The target is a BLUF domain-containing protein from Aurantimonadaceae, and the sequence here may be just one domain of it. The site spans several strands, their adjoining loops and a neighbouring helix.

Target: MRHISYTSMADGLTAEEFADILAHARKKNLESQISGAIAFDGRMITQILEGPRHKVDELFLKIRSDPRHSGVVLQSRADIKASQFDGFGLTPMTPSDLYMIALAIEEKYGTGDSSAEPLVMRLG

Starting 83-residue minibinder: NIFKEILEYQLKTVTNKALSLLKSVKDESVENFIKDKYEIVLDIIKNADNPDDEEVQKKLMKAVKKYMRLLKKIVKKQLKEHS

Predicted structure:
């Protein structure tokens, strides 16, 4: 499986536009067997995506071309044995907090076993 | 440059979070160490030439990741020892 995380700037994105992004992401990720989480604080988006390598890589290319945000920065990328998330959805964490989770996943699960580090998202 | 803006924003927000988590520890030397490391990494980002170059971006991201891992270790250690 592939794990990625990215951060992007979404200055000016309304709550309604973000809700549309979230709705499309939930649908597409279910169809592609991709799990993870997304965080938004009104300025930055951070997202974790975990799933089949080809599906995750393809989705990331589409995300990079989405005009609703800019400056997409891939911040973690690893091969993992299993997803650390039970589904895909919005987390109440800040984007930076979600990125810290992504770094923990990359460090602990990129080649190895799970730990007590929390799997913080169980959204369906 | 939007790449630098993202890294500076992340650097600032994770640093503020770490300092906030350590307020109850009341260890001024640890707080000063974190602030000093923050300023060093911030200067590296701000002074980088050619921020759109792929190799420059990789170096800056590596520096930020290393700093974030350091913060995680410090916070974990300090909260464990304090409790």
């Amino acid at each position: 499986m592939r794990h990625i995380s990215y951060t992007s700037m979404a200055d000016g994105l309304t709550a309604e536009e973000f809700a549309d992004i979230l709705a499309h992401a939930r649908k597409k990720n279910l169809e592609s067997q991709i799990s993870g989480a997304i965080a938004f604080d009104g300025r930055m988006i951070t997202q974790i995506l975990e799933g089949p390598r080809h599906k995750v890589d393809e989705l990331f290319l589409k995300i990079r071309s989405d005009p609703r945000h800019s400056g997409v920065v891939l911040q973690s990328r690893a091969d993992i044995k299993a997803s650390q998330f039970d589904g895909f959805g919005l987390t109440p964490m800040t984007p930076s907090d979600l990125y810290m989770i992504a770094l923990a996943i990359e460090e602990k699960y990129g080649t190895g076993d799970s730990s007590a580090e929390p799997l913080v998202m169980r959204l369906g | 440059n939007i790449f630098k803006e993202i890294l500076e924003y992340q650097l600032k927000t994770v640093t503020n979070k770490a300092l906030s988590l350590l307020k109850s520890v009341k260890d001024e030397s640890v707080e000063n160490f974190i602030k000093d490391k923050y300023e060093i990494v911030l200067d590296i980002i701000k002074n980088a030439d050619n921020p759109d170059d792929e190799e420059v971006q990789k170096k800056l991201m590596k520096a930020v990741k290393k700093y974030m891992r350091l913060l995680k270790k410090i916070v974990k250690k300090q909260l464990k020892e304090h409790s």

All structures and binding outcomes below were computed, not measured. In the starting model, binder helix 1 lay against the target's strands and loops around T7, M44 and V73, while helix 3 reached Q75 and the target helix carrying Y99 and L103. Each round was compared with the parent, meaning the best design up to that point.

Round 1 combined Q10I, K37P and M68K. Binder Q10 had hydrogen-bonded to target T7 and Q75 and touched Y99, K37 in helix 2 had no lasting contact, and M68 had rested on target Y99, M100 and L103. The variant was predicted to bind worse. It could not be placed reliably, but a charge on a hydrophobic patch and a proline in a helix are both plausible costs.

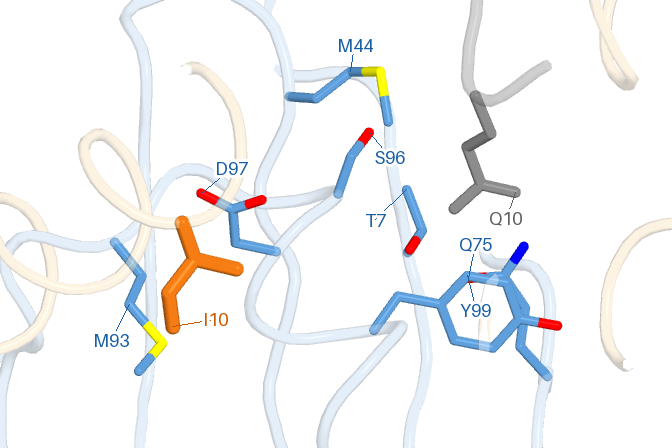
Q10I overlaid on the parent's pose near target T7, Q75 and Y99, with the old side chain gray, the new one orange and target residues blue. Dashes in these pictures mark polar contacts in a single prediction; some don't hold up in repeat predictions, and the text doesn't count them.

Round 2 paired M61F with M68K. Both methionines sat in binder helix 3, M61 against target V73 and Q75 and M68 against the target helix. This came out behind in the prediction, with no dependable pose. The recurrence of M68K casts suspicion on the lysine without isolating it.

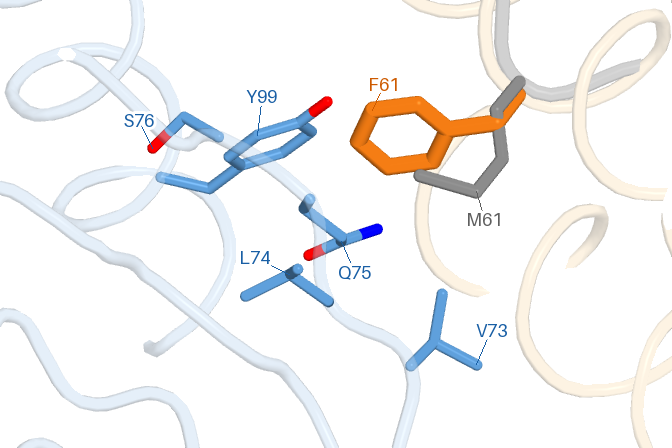
M61F overlaid on the parent's pose near target V73, Q75 and Y99.

Round 3 tried I2H, K65S and K72M. Binder I2 had touched target M9, S70 and G71. K65 had hydrogen-bonded to the target's Q75 backbone and leaned on L103, while K72 only grazed target M100, A104 and E107. The modelled interaction got weaker, and the placement was too uncertain to say why.

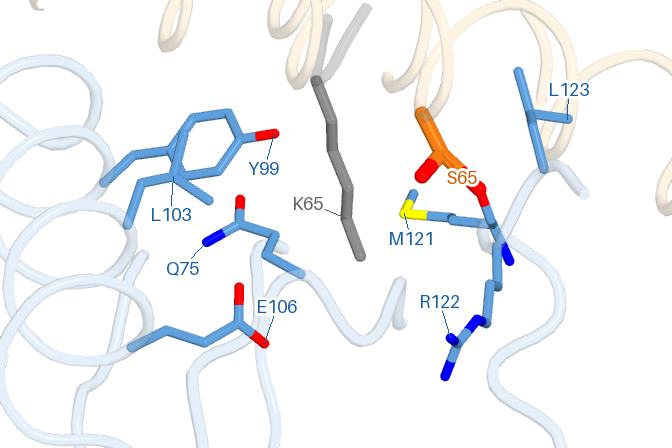
K65S with target Q75, L103 and E106.

In round 4, Y9I came with K65L. Binder Y9 had hydrogen-bonded to target D41 and lain against R43 and M44, and K65 had held the target's Q75 backbone. The design ranked far lower. No reliable pose emerged, though neither new side chain can form hydrogen bonds, which may have mattered.

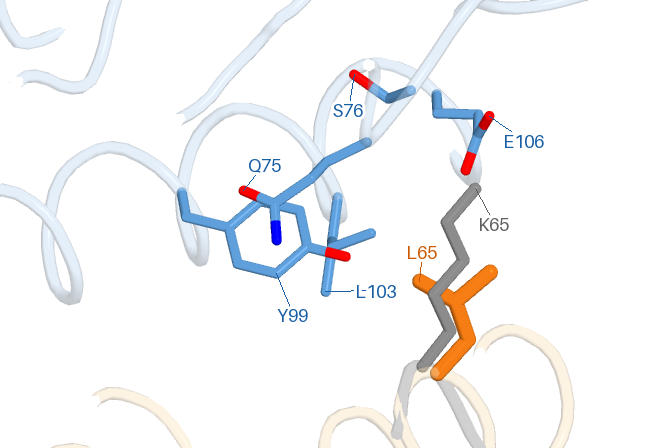
K65L overlaid on the parent's pose near target Q75, L103 and E106.

Round 5 made Y9M, Q10H and R69H, changing the binder's hydrogen-bond partners for target D41, T7 and Q75 and its salt-bridge partner for E106. A weaker binder was predicted. With no settled pose, the effects could not be separated, and the starting design remained the parent.

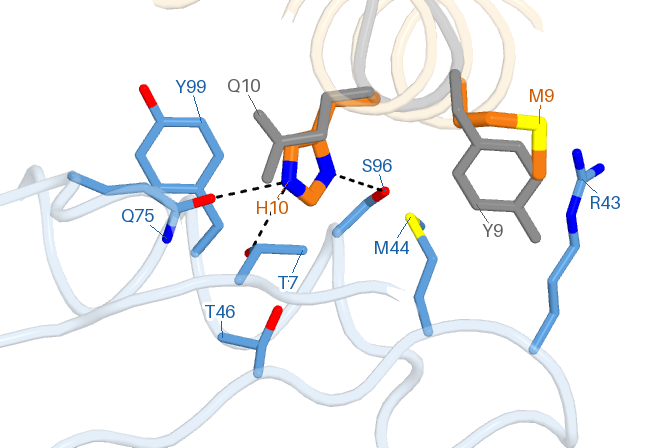
Q10H and Y9M with target T7, R43, M44 and Q75.

Round 6 introduced I6T, Q10L and K72R. Binder I6 had covered target T7, S8, M9, G71 and V73, Q10 had bonded to target T7 and Q75, and K72 had just skimmed the target helix. The modelled interaction got stronger, and all three mutations were carried forward.

T6 kept most of the old packing and added a hydrogen bond to the target's G71 backbone. L10 settled against target M44 and Y99, and R72 lay on target M100 and formed a salt bridge with E107. Binder L7, Y9 and V14 also picked up target V73, M9 and S96, respectively. A hydroxyl beside backbone, a leucine among hydrophobic groups and a longer reach toward a glutamate could each have helped.

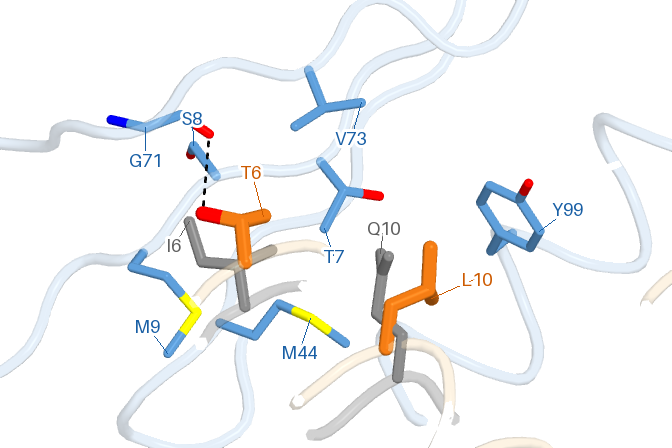
I6T and Q10L with target M44, G71, V73 and Y99.

Round 7 tested Y9M and K58L. Binder Y9 had bonded to target D41 and touched M9, R43 and M44, whereas K58 had no regular partner. The variant ranked lower. The methionine kept target M9 and M44 but lost D41 and R43, and L58 stayed unengaged, suggesting that hydrophobic packing covers only part of the tyrosine's job.

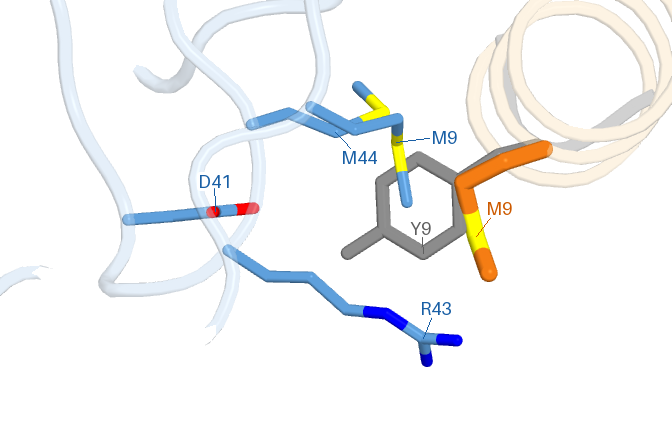
Y9M with target M9, D41, R43 and M44.

Round 8 was the single reversion T6I, at the binder threonine that bonded to the target's G71 backbone. It was predicted to bind worse. Isoleucine still packed there, but the hydrogen bond went, as did the contacts of binder L7 with target V73 and of Y9 with target M9 and R43. Threonine therefore probably contributed to the gain in round 6.

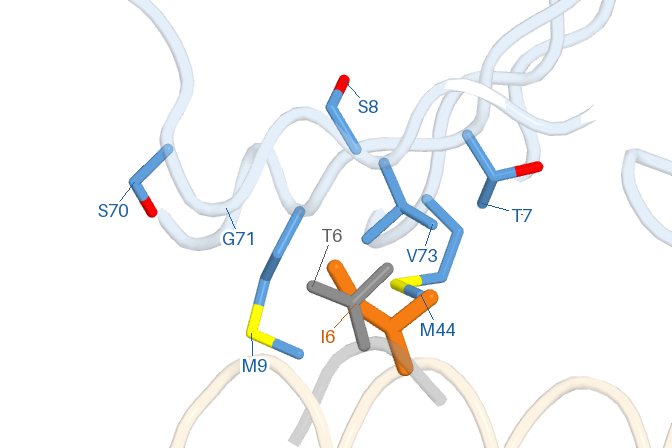
T6I with target T7, M44, G71 and V73.

Round 9 brought F3Y and E54R. Binder F3 had rested on target V73, and E54, in helix 3, on target M121. The pair came out ahead in the prediction and became the parent. Y3 stayed on V73, while R54 formed a salt bridge with target E117 despite sitting near the positive target R64. Binder M61 lost target V73, and R69 lost its bridge to target E106. The new charge pair may have helped, but neither mutation was tested alone.

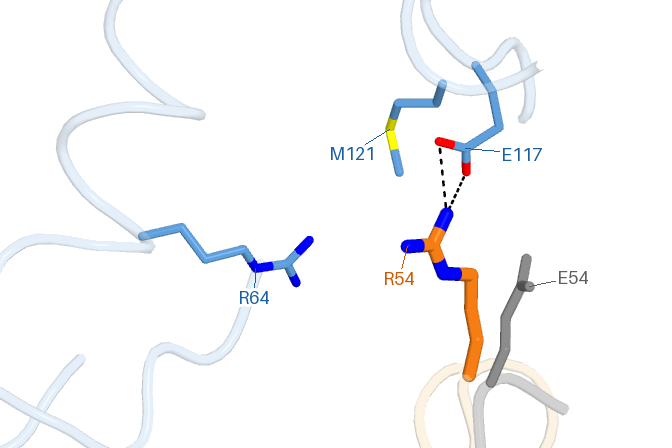
E54R with target R64, E117 and M121.

Round 10 made only Y9E, at the binder tyrosine that bonded to target D41 and lay against M9, R43 and M44. The modelled interaction got much weaker. Glutamate did form a salt bridge with R43, but the D41 bond disappeared and binder L10 lost target M44. The bridge apparently could not replace the ring and hydroxyl, and an acid near D41 may be unwelcome.

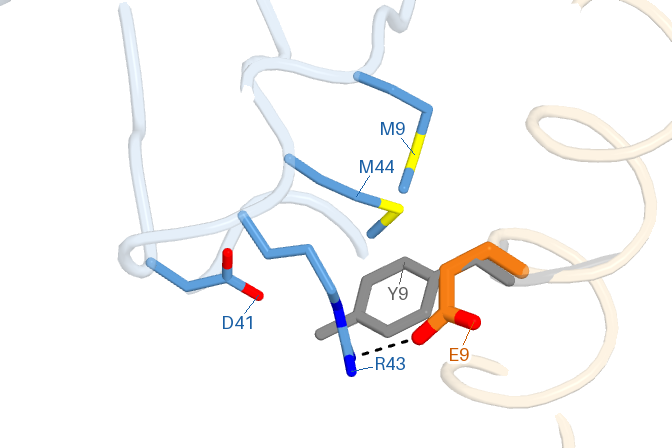
Y9E with target D41, R43 and M44.

Round 11 combined T6I, L10I and R54E. These binder residues had supplied the bond to target G71, packing against M44 and Y99, and the bridge to E117, respectively. The result was expected to be a weaker binder. Both the bond and the bridge vanished, and I10 touched target T7 in place of M44. T6I had already hurt by itself, so the share of the other two is unclear.

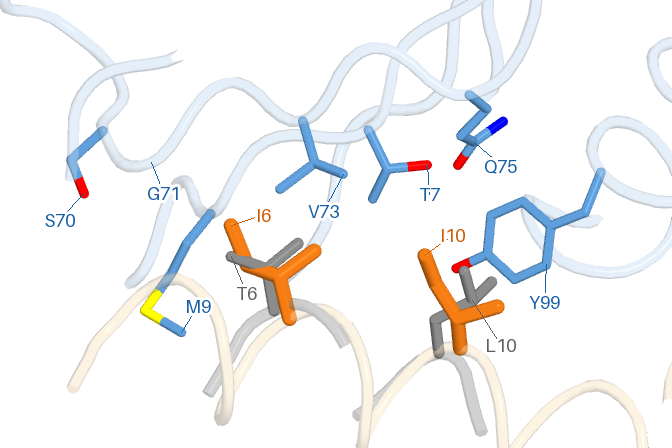
T6I and L10I with target T7, G71, V73 and Y99.

Round 12 tested R69W. In this parent, binder R69 lay against target L103 and made a salt bridge with E107. The mutant came out behind in the prediction. Tryptophan kept L103 but lost E107, and binder K65 packed less against target Q75. This acidic edge of the target helix seems to prefer a flexible positive side chain to a bulky ring.

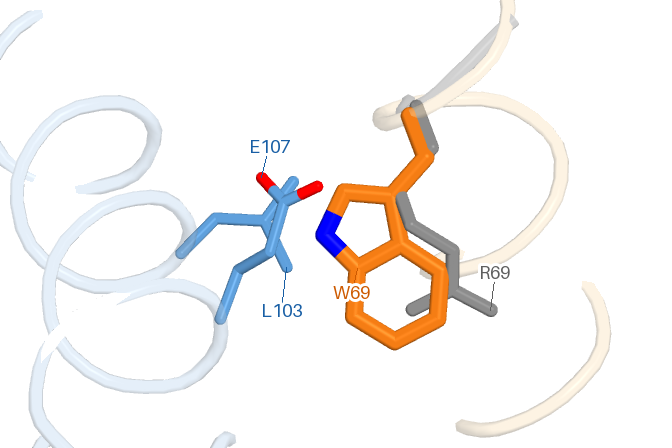
R69W with target L103 and E107.

Round 13 made Y3N, K65S and R72Q. Binder Y3 had touched target V73, K65 had engaged target Q75, L103 and E106, and R72 had held target M100 and E107. Predicted binding was far worse. The binder adopted a different pose, with N3 at target Q84, S65 bonded to target D97 and Q72 unengaged. Removing several anchors together probably left too little to hold the old arrangement.

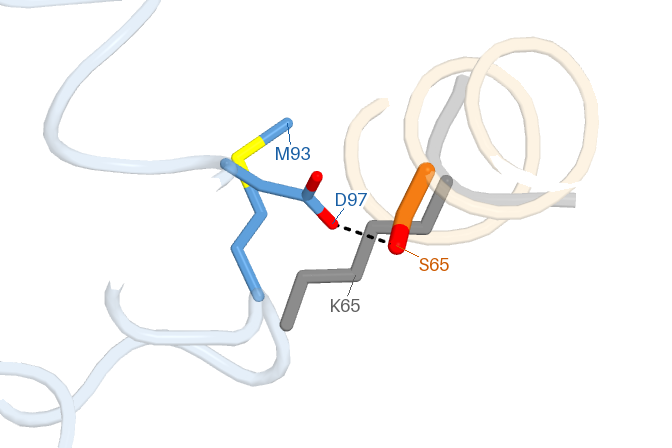
K65S near target M93 and D97, with the parent overlaid on the variant's pose.

Round 14 tried K58H, K65T and R72K. Binder K58 had only brushed target E117, while K65 and R72 formed salt bridges with target E106 and E107. The design ranked far below the parent. H58 found no lasting partner, T65 stayed on target L103 but bonded to Y99 in place of Q75, and K72 kept only target M100. Losing both bridges is a likely cause, and keeping a positive charge at position 72 did not preserve that bridge.

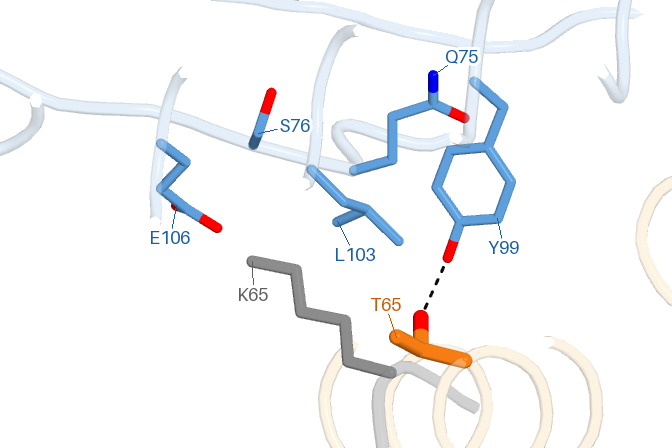
K65T with target Q75, Y99, L103 and E106.

Round 15 paired Y9R with V14I. Binder Y9 had bonded to target D41 beside R43, and V14 had touched target S96 and M100. A much weaker interaction was predicted. I14 kept the valine's contacts, while R9 traded the D41 bond for a salt bridge with target D11 and put positive charge next to R43. That makes the arginine the likelier culprit.

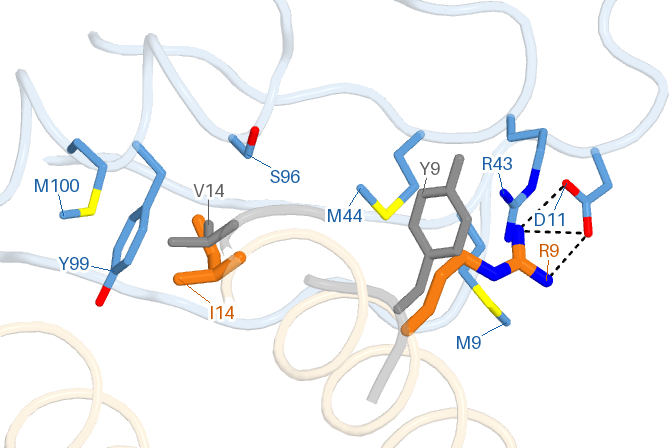
Y9R and V14I with target D11, R43, S96 and M100.

Round 16 was I2A, near the start of binder helix 1, where isoleucine had lain on target M9, S70 and G71. The mutant was predicted to bind better and became the parent. Alanine only grazed S70 and G71, and nothing new formed elsewhere, so the contacts do not explain the gain.

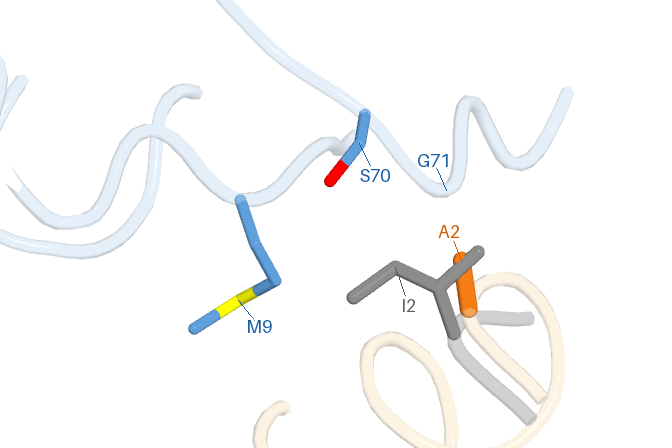
I2A with target M9, S70 and G71.

Round 17 tested T6L. Binder T6 still sat against target T7, S8, M9 and V73 and bonded to the G71 backbone. The variant fell far behind in the prediction. Leucine reached target M44 but lost G71, and the pose shifted, taking binder L7 off target V73 and Y9 off target M9. As with isoleucine, a larger side chain lacking a hydroxyl seems to fit poorly here.

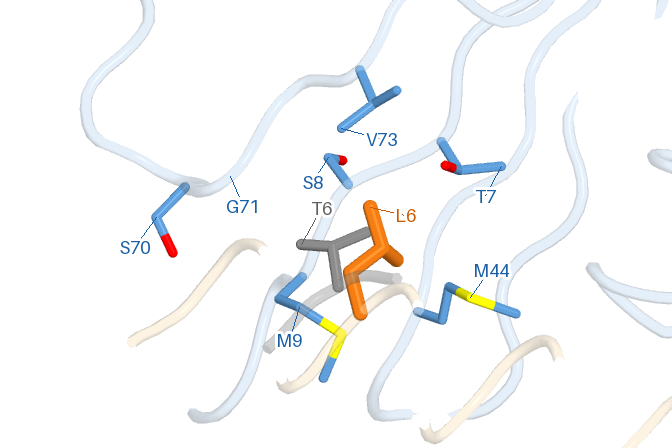
T6L with target M9, M44, G71 and V73.

Round 18 combined T6I, S20F and R54E. Binder T6 held its bond to target G71, while neither S20 nor, in this parent, R54 had a persistent contact. The design was expected to be a much weaker binder. I6 lost the hydrogen bond, and neighbouring L7 and Y9 again lost packing. F20 stayed unengaged, E54 touched target R122 and L123, and binder E5 gained a bridge to target R43. T6I probably explains part of the drop, but the contacts do not account for its size.

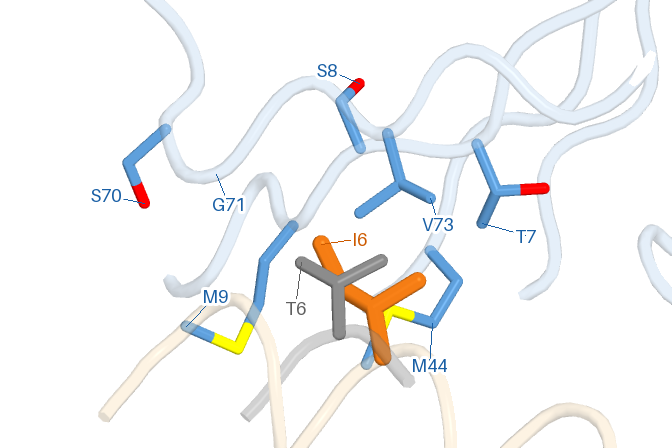
T6I with target T7, M9, G71 and V73.

The best design overall was the one from round 16, carrying I2A, F3Y, I6T, Q10L, E54R and K72R. It ranked far above the start, and its interface was predicted with confidence.

Final sequence: NAYKETLEYLLKTVTNKALSLLKSVKDESVENFIKDKYEIVLDIIKNADNPDDREVQKKLMKAVKKYMRLLRKIVKKQLKEHS

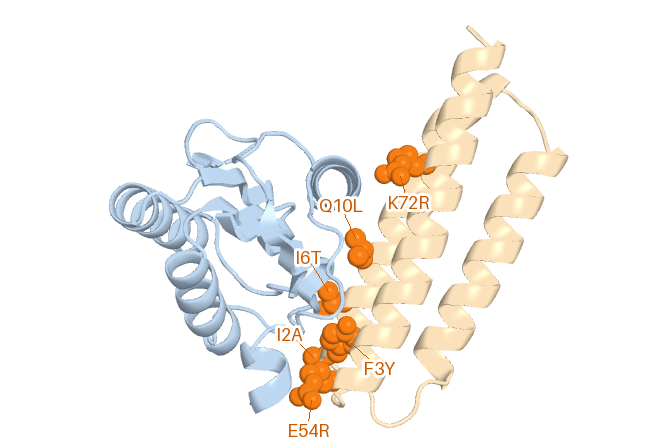
The final complex, with the target pale blue, the binder pale orange and side chains that differ from the start as orange spheres.

For binder helix 1, the predictions favor threonine at position 6, bonded to the target's G71 backbone, and tyrosine at 9, bonded to target D41 while lying against M9, R43 and M44. Single mutations support both choices. Around them, the favored design has Y3 and L7 on target V73 and L10 against target M44, S96 and Y99, though these were never tested individually. At position 2, alanine is preferred to isoleucine.

For binder helix 3, they favor long positive side chains around M68, which covers target Y99 and M100. K65 engages the target's Q75 backbone and E106, R69 lies on target L103, and R72 pairs with target E107. Only R69 was tested alone. The case for R54 is less certain, since binder K58 was the partner of target E117 in the final model.

The predictions disfavor larger hydrophobic residues at binder position 6, charged or aliphatic replacements at 9, and tryptophan at 69. On the evidence of combined mutations, they also argue against putting lysine at 68 or giving up the lysine at 65 or the arginine at 72.